The target is a ribonuclease with this sequence: MPGSAVASLAVAGLPAQGNEVLVMIRQGGPFRYEKDGTVFGNRERLLPSQKRGYYREYTVPTPGLSHRGARRIVCGGQQPKRPDACFYTDDHYSSFRLIVE

The starting design is a minibinder of 81 residues: HKLSKEERKLLKELQKELRKLRKRYGRKMKKLIKKYPGPNVGLSAEEIDKIYDKLNDEKMEEIDKIKEKYKKKFKKVRKKQ

Structure prediction before any mutation:
Amino acid sequence: MPGSAVASLAVAGLPAQGNEVLVMIRQGGPFRYEKDGTVFGNRERLLPSQKRGYYREYTVPTPGLSHRGARRIVCGGQQPKRPDACFYTDDHYSSFRLIVE
Amino acid sequence: HKLSKEERKLLKELQKELRKLRKRYGRKMKKLIKKYPGPNVGLSAEEIDKIYDKLNDEKMEEIDKIKEKYKKKFKKVRKKQ
Repeated sequence: MPGSAVASLAVAGLPAQGNEVLVMIRQGGPFRYEKDGTVFGNRERLLPSQKRGYYREYTVPTPGLSHRGARRIVCGGQQPKRPDACFYTDDHYSSFRLIVE
Repeated sequence: HKLSKEERKLLKELQKELRKLRKRYGRKMKKLIKKYPGPNVGLSAEEIDKIYDKLNDEKMEEIDKIKEKYKKKFKKVRKKQ
């Protein structure tokens, strides 16, 4: 069944670090981690199907951790600074919620 | 273009295998996240990041195996048509 809805997450429900990352995405950086801004393959097809290169991933820092943790934002679009949609995971890509304004 | 009855059955089987895999690795990932909840003792940040990445890589390898198995099954069904 193609087109299964991804659950939604209101922007107000993001951790503060997630909102900061959204600002950085729209500005084109700066980003903290080497992997930030790299292509996300969507190999499990948990997000809507798109051409390779459509999705990019970004780390959302977790307070108190020395490592990247499990929080990520993945945005899709033709222009990385103007994404069509962004999705949040707090479980290292195991599930996603659509960020809605 | 509509899939045949046999192709729809294969698709359902594929989706079921992927759901089971996601559940299994989801549980493994939750345990891993609980294991590294704060500043680390004995491991660098890079080493912990590699542990996360290794688990995800293992999941992707299993997904590749499942997809290859079903790619062959779809080819076989389509050759009979």

The site lies on the target's loops. One stretch presents the charged run R43, E44 and R45, followed by L46. A second carries S66, H67, R68 and A70, and a third carries D91, H92 and Y93. The binder meets them with two helices and the loop that joins them. The structures described here are computed, as is every gain, loss or tie, and none has been measured. Residues below belong to the binder unless identified as the target's.

Y52F, in helix 2, scores about level with the starting design, which remains the current lead. Phenylalanine rests against target H67 and H92 just as tyrosine does, so the hydroxyl appears to add little.

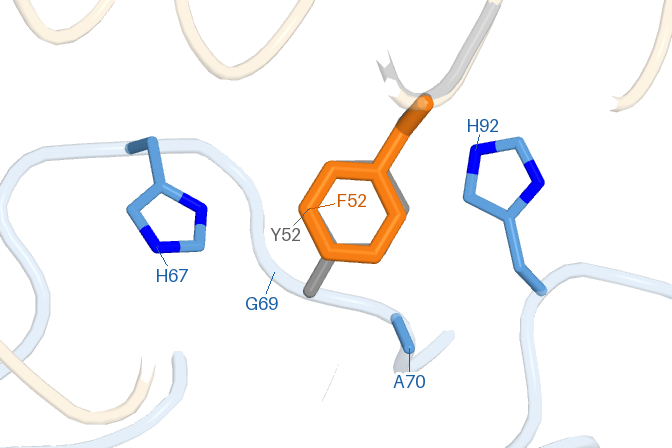
Y52F is shown with the old side chain in gray, the new one in orange, and target H67, G69, A70 and H92 in blue. These views use one predicted model apiece and draw its polar contacts as dashes; a bond that most other predictions lack is treated as absent in the text.

D64A scores below the current lead. This helix 2 aspartate forms a salt bridge with target R43, whereas the short, uncharged alanine hardly reaches it. Losing the charge pair is the likely cost.

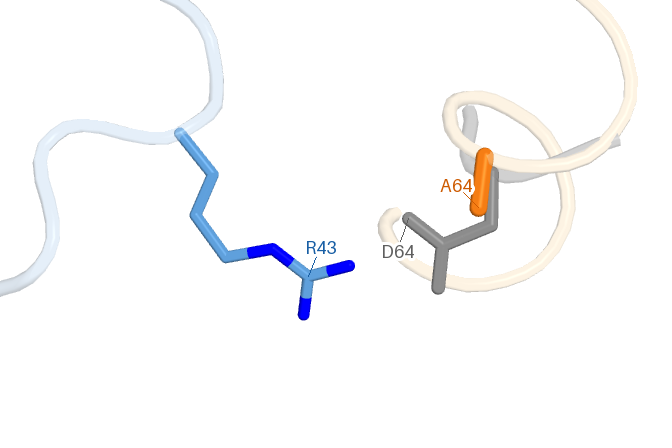
D64A is shown beside target R43.

D49E, also in helix 2, scores far below the current lead. Aspartate lies against target H67 and R68 and hydrogen-bonds to the latter's backbone. Glutamate keeps that bond and adds a salt bridge to target R72, while R22 gains a hydrogen bond to the backbone of target E44. However, the packing against target H67 disappears, suggesting that the shorter side chain's fit matters more than the added polar contacts.

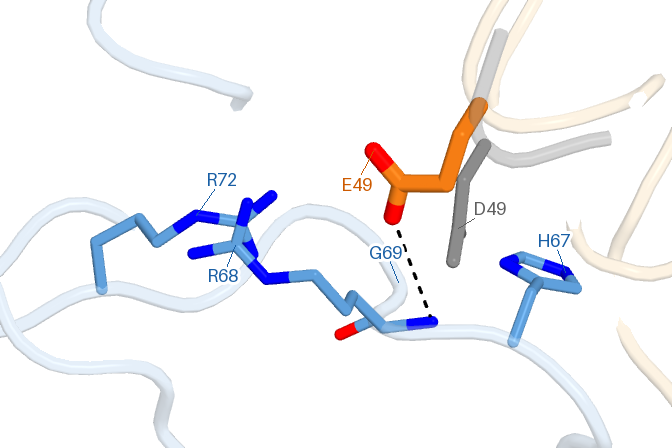
D49E appears with target H67, R68, G69 and R72.

With M29F, in helix 1, the mutant scores below the current lead. Either side chain contacts target H92, but nearby I33 loses its contact with target D91. The rigid ring may fit less easily than flexible methionine.

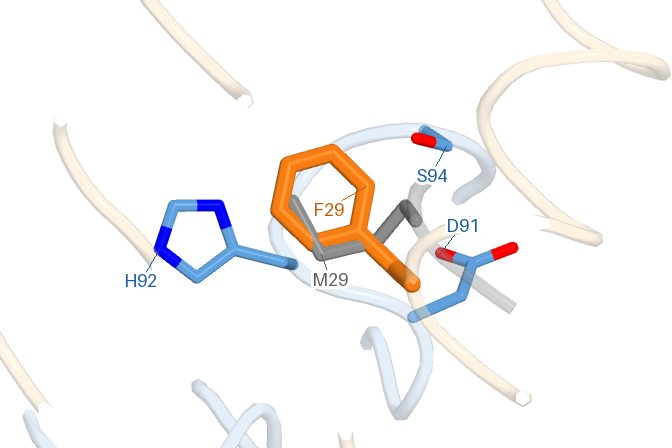
M29F is drawn with target D91, H92 and S94.

I48W+N56T+K67E, all in helix 2, scores far below the current lead. Beforehand, I48 sits against target H67, N56 grazes target H92 and Y93, and K67 hydrogen-bonds to the backbone of target R43. The mutant cannot be placed reliably on the target, so its contacts are unknown and no single mutation can be blamed.

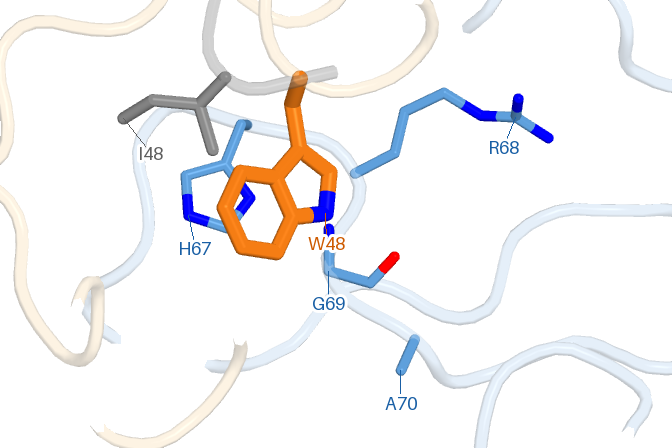
I48W is shown with target H67, R68, G69 and A70.

K67F scores above the current lead and is carried forward. Lysine hydrogen-bonds to the backbone of target R43 but holds its positive charge close to target R45. Phenylalanine instead packs against that arginine, and R22 gains packing and a backbone hydrogen bond with target E44. Trading charge repulsion for a ring that can lie along an arginine plausibly explains the gain.

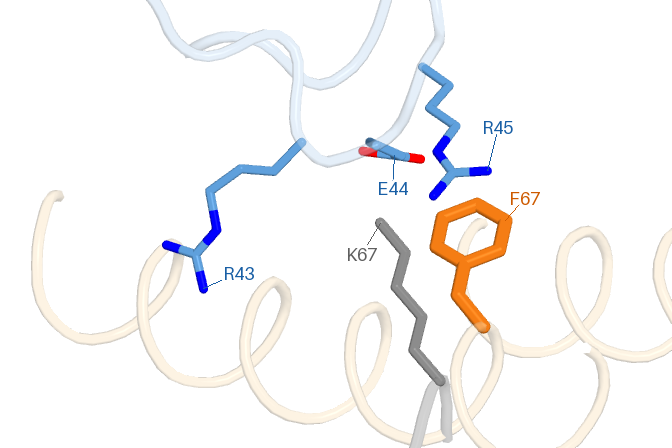
K67F appears beside target R43, E44 and R45.

R22Y+M29R+I48L, spanning both helices, scores far below the current lead. It replaces the arginine that forms a salt bridge with target E44, along with residues that contact target H92 and H67. No trustworthy binding arrangement emerges, so there are no new contacts to explain the drop.

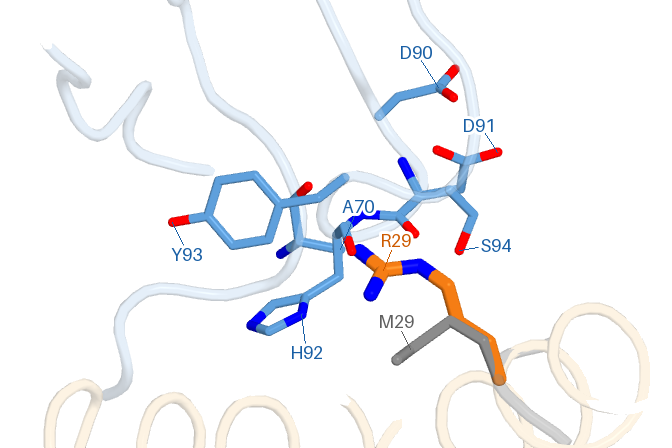
M29R is shown with target A70, D90, D91, H92, Y93 and S94, with the mutant laid onto the earlier design's pose.

M29R alone scores far below the current lead. Arginine abandons target H92 to lie against target D91 and hydrogen-bond to its backbone. Meanwhile I33 loses target A70 and D91, and R22 loses its hydrogen bond to the backbone of target E44. A long, charged side chain here seems to unsettle contacts along helix 1.

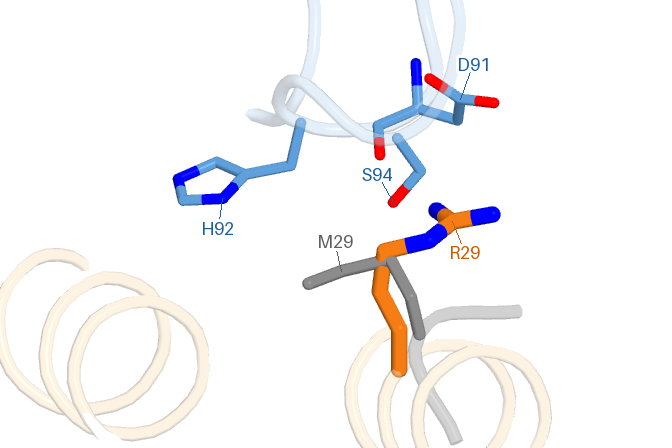
M29R is drawn with target D91, H92 and S94.

M60I, in helix 2, roughly ties with the current lead and is not retained. Isoleucine covers target R43 and E44 as methionine does. K59 gains contacts with target E44 and S94, and R22 shifts its packing from target E44 to target L46, with no evident net benefit.

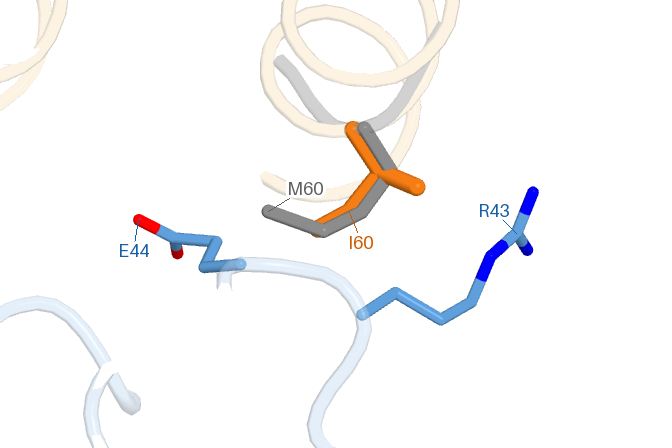
M60I is shown beside target R43 and E44.

M29Y+Y36K+F67D scores below the current lead. Aspartate replaces the ring's packing with salt bridges to target R43 and R45, but positions 29 and 36 lose their respective contacts with target H92 and H67. The binder shifts, bringing L14 and L18 onto the target while I33 parts from target D91 and Y52 from target H67. The new charge pairs apparently cannot offset the combined disruption.

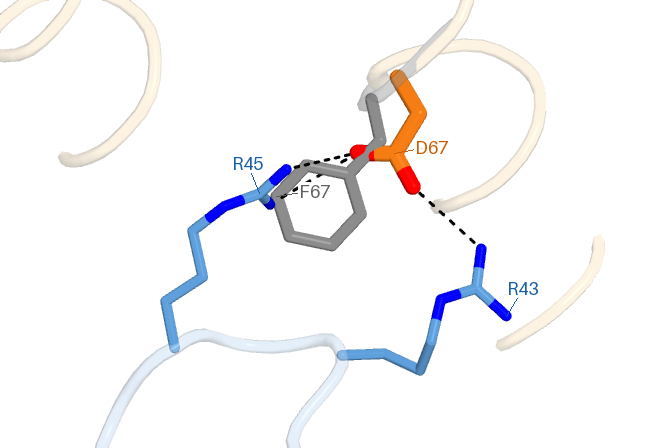
F67D appears with target R43 and R45, with the old binder laid onto the new pose.

The Y52S mutant scores below the current lead. Serine hydrogen-bonds to target H92 but gives up the ring's packing against target H67 and H92, and the contacts of R22 and I33 rearrange. Position 52 seems to need nonpolar bulk more than a hydrogen bond.

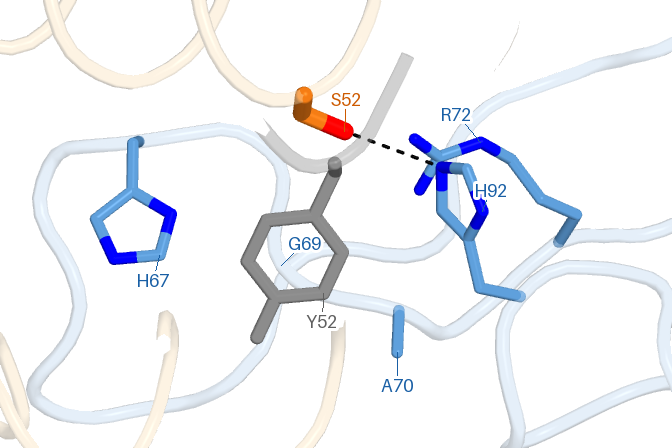
Y52S is drawn with target H67, G69, A70, R72 and H92.

M60L scores above the current lead and takes its place. Methionine contacts target R43 and E44, whereas leucine contacts only the arginine, so the contacts do not explain the gain. Since isoleucine makes little difference here, leucine's particular shape may matter.

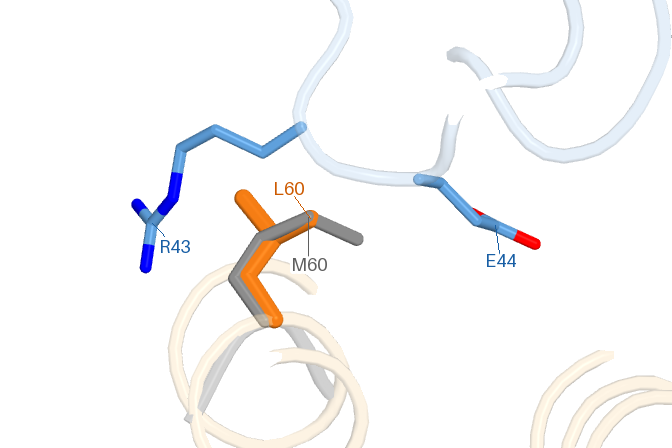
M60L appears beside target R43 and E44.

R22H, in helix 1, scores below the current lead. Arginine engages target E44 through packing, a salt bridge and a hydrogen bond to its backbone. Histidine touches target E44 and L46 but makes neither polar link, probably because it is shorter and mostly uncharged.

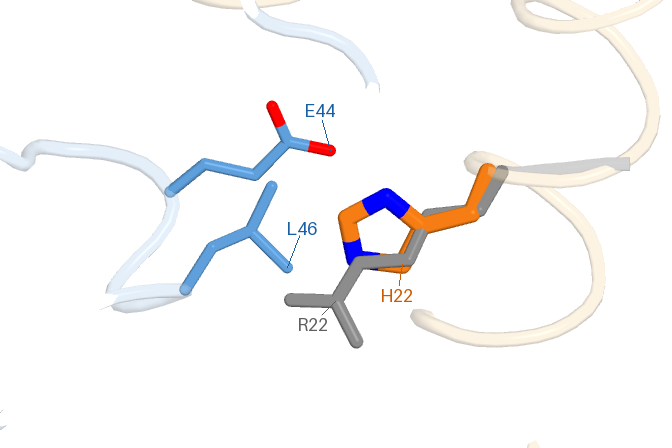
R22H is shown with target E44 and L46.

With K59Q, in helix 2, the design scores below the current lead. Lysine lies along target E44 and pairs with its charge, while neutral glutamine finds no lasting contact. R22 also loses its salt bridge to that glutamate. N56 and L60 gain contacts with it, but these seem a poor substitute for the charge pairs.

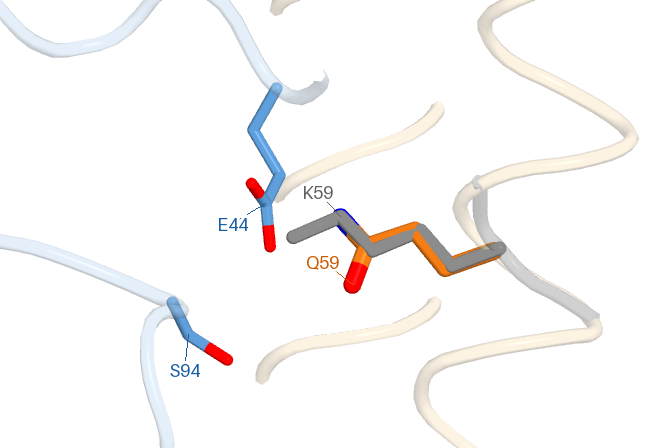
K59Q is drawn with target E44 and S94.

D49T+Y52W+N56R scores far below the current lead. Tryptophan extends the packing at position 52 to target G69 and A70, and arginine reaches target Y93 as well as H92. Threonine, however, only brushes target H67 and R68 and lacks aspartate's backbone hydrogen bond. Given D49E, position 49 is a reasonable suspect, although these mutations are not tested separately.

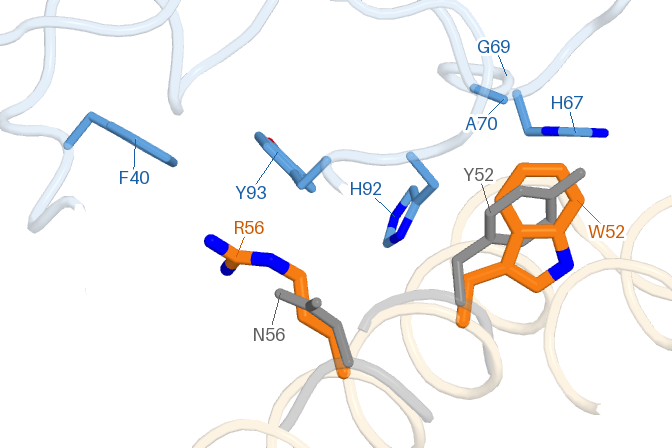
Y52W and N56R appear with target F40, H67, G69, A70, H92 and Y93.

P37D+Y52F+N56Y scores above the current lead, and all three mutations are kept. Position 37, in the loop, only skims target L65 before and after. F52 retains target H92 but loses target H67, while Y56 spans target H92 and Y93, where asparagine packs only against the histidine. The added aromatic contact is a plausible source of the gain, but no mutant isolates it.

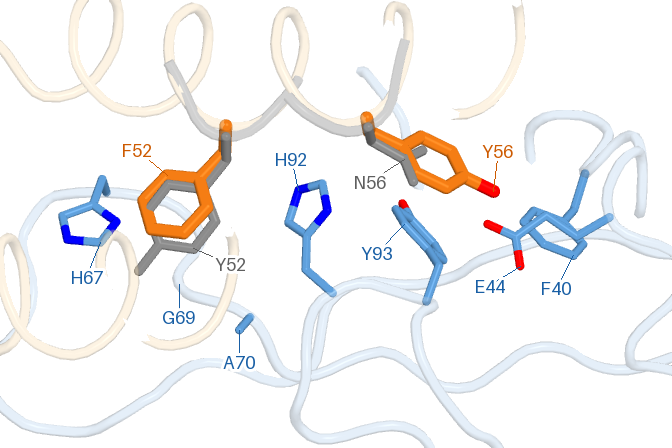
Y52F and N56Y are shown with target F40, E44, H67, G69, A70, H92 and Y93.

F52M scores about the same as the current lead, so phenylalanine stays. Methionine preserves the packing against target H92, and neighboring D53 gains a hydrogen bond to that histidine. In this setting, a sizable nonpolar side chain appears sufficient even without a ring.

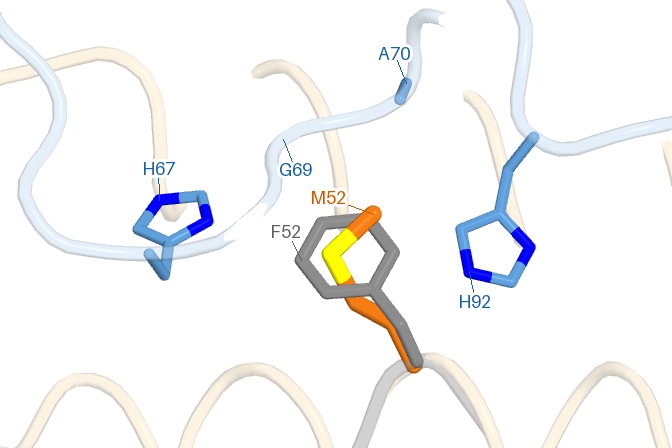
F52M is drawn with target H67, G69, A70 and H92.

The best design overall carries P37D+Y52F+N56Y+M60L+K67F, scores far above the starting design and has a confidently predicted interface. Its sequence is: HKLSKEERKLLKELQKELRKLRKRYGRKMKKLIKKYDGPNVGLSAEEIDKIFDKLYDEKLEEIDKIFEKYKKKFKKVRKKQ

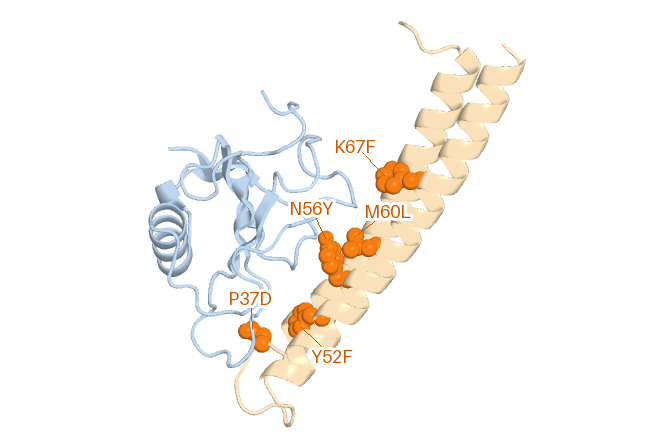
The final complex is shown with the target in pale blue, the binder in pale orange and the side chains that differ from the start as orange spheres.

The predictions favor a binder that treats each residue of the target's charged run differently. Positive R22 and K59 pair with target E44, which I63 also contacts. Negative D64 pairs with target R43, with leucine at position 60 packed alongside. Against target R45, phenylalanine at position 67 is preferred to a like-charged lysine.

Around target H92 and Y93, they favor flexible methionine at position 29, a sizable, largely nonpolar side chain at 52 and, with less certainty, tyrosine at 56. Position 49 is best served by aspartate, which fits against target H67 while bonding to the backbone of target R68. I33, Y36, A45 and I48 supply supporting contacts, though none is tested alone. The computed results argue against removing the charge pairs, lengthening D49, shrinking position 52 to serine, or placing a ring or an arginine at 29, even when the change brings a new hydrogen bond or salt bridge.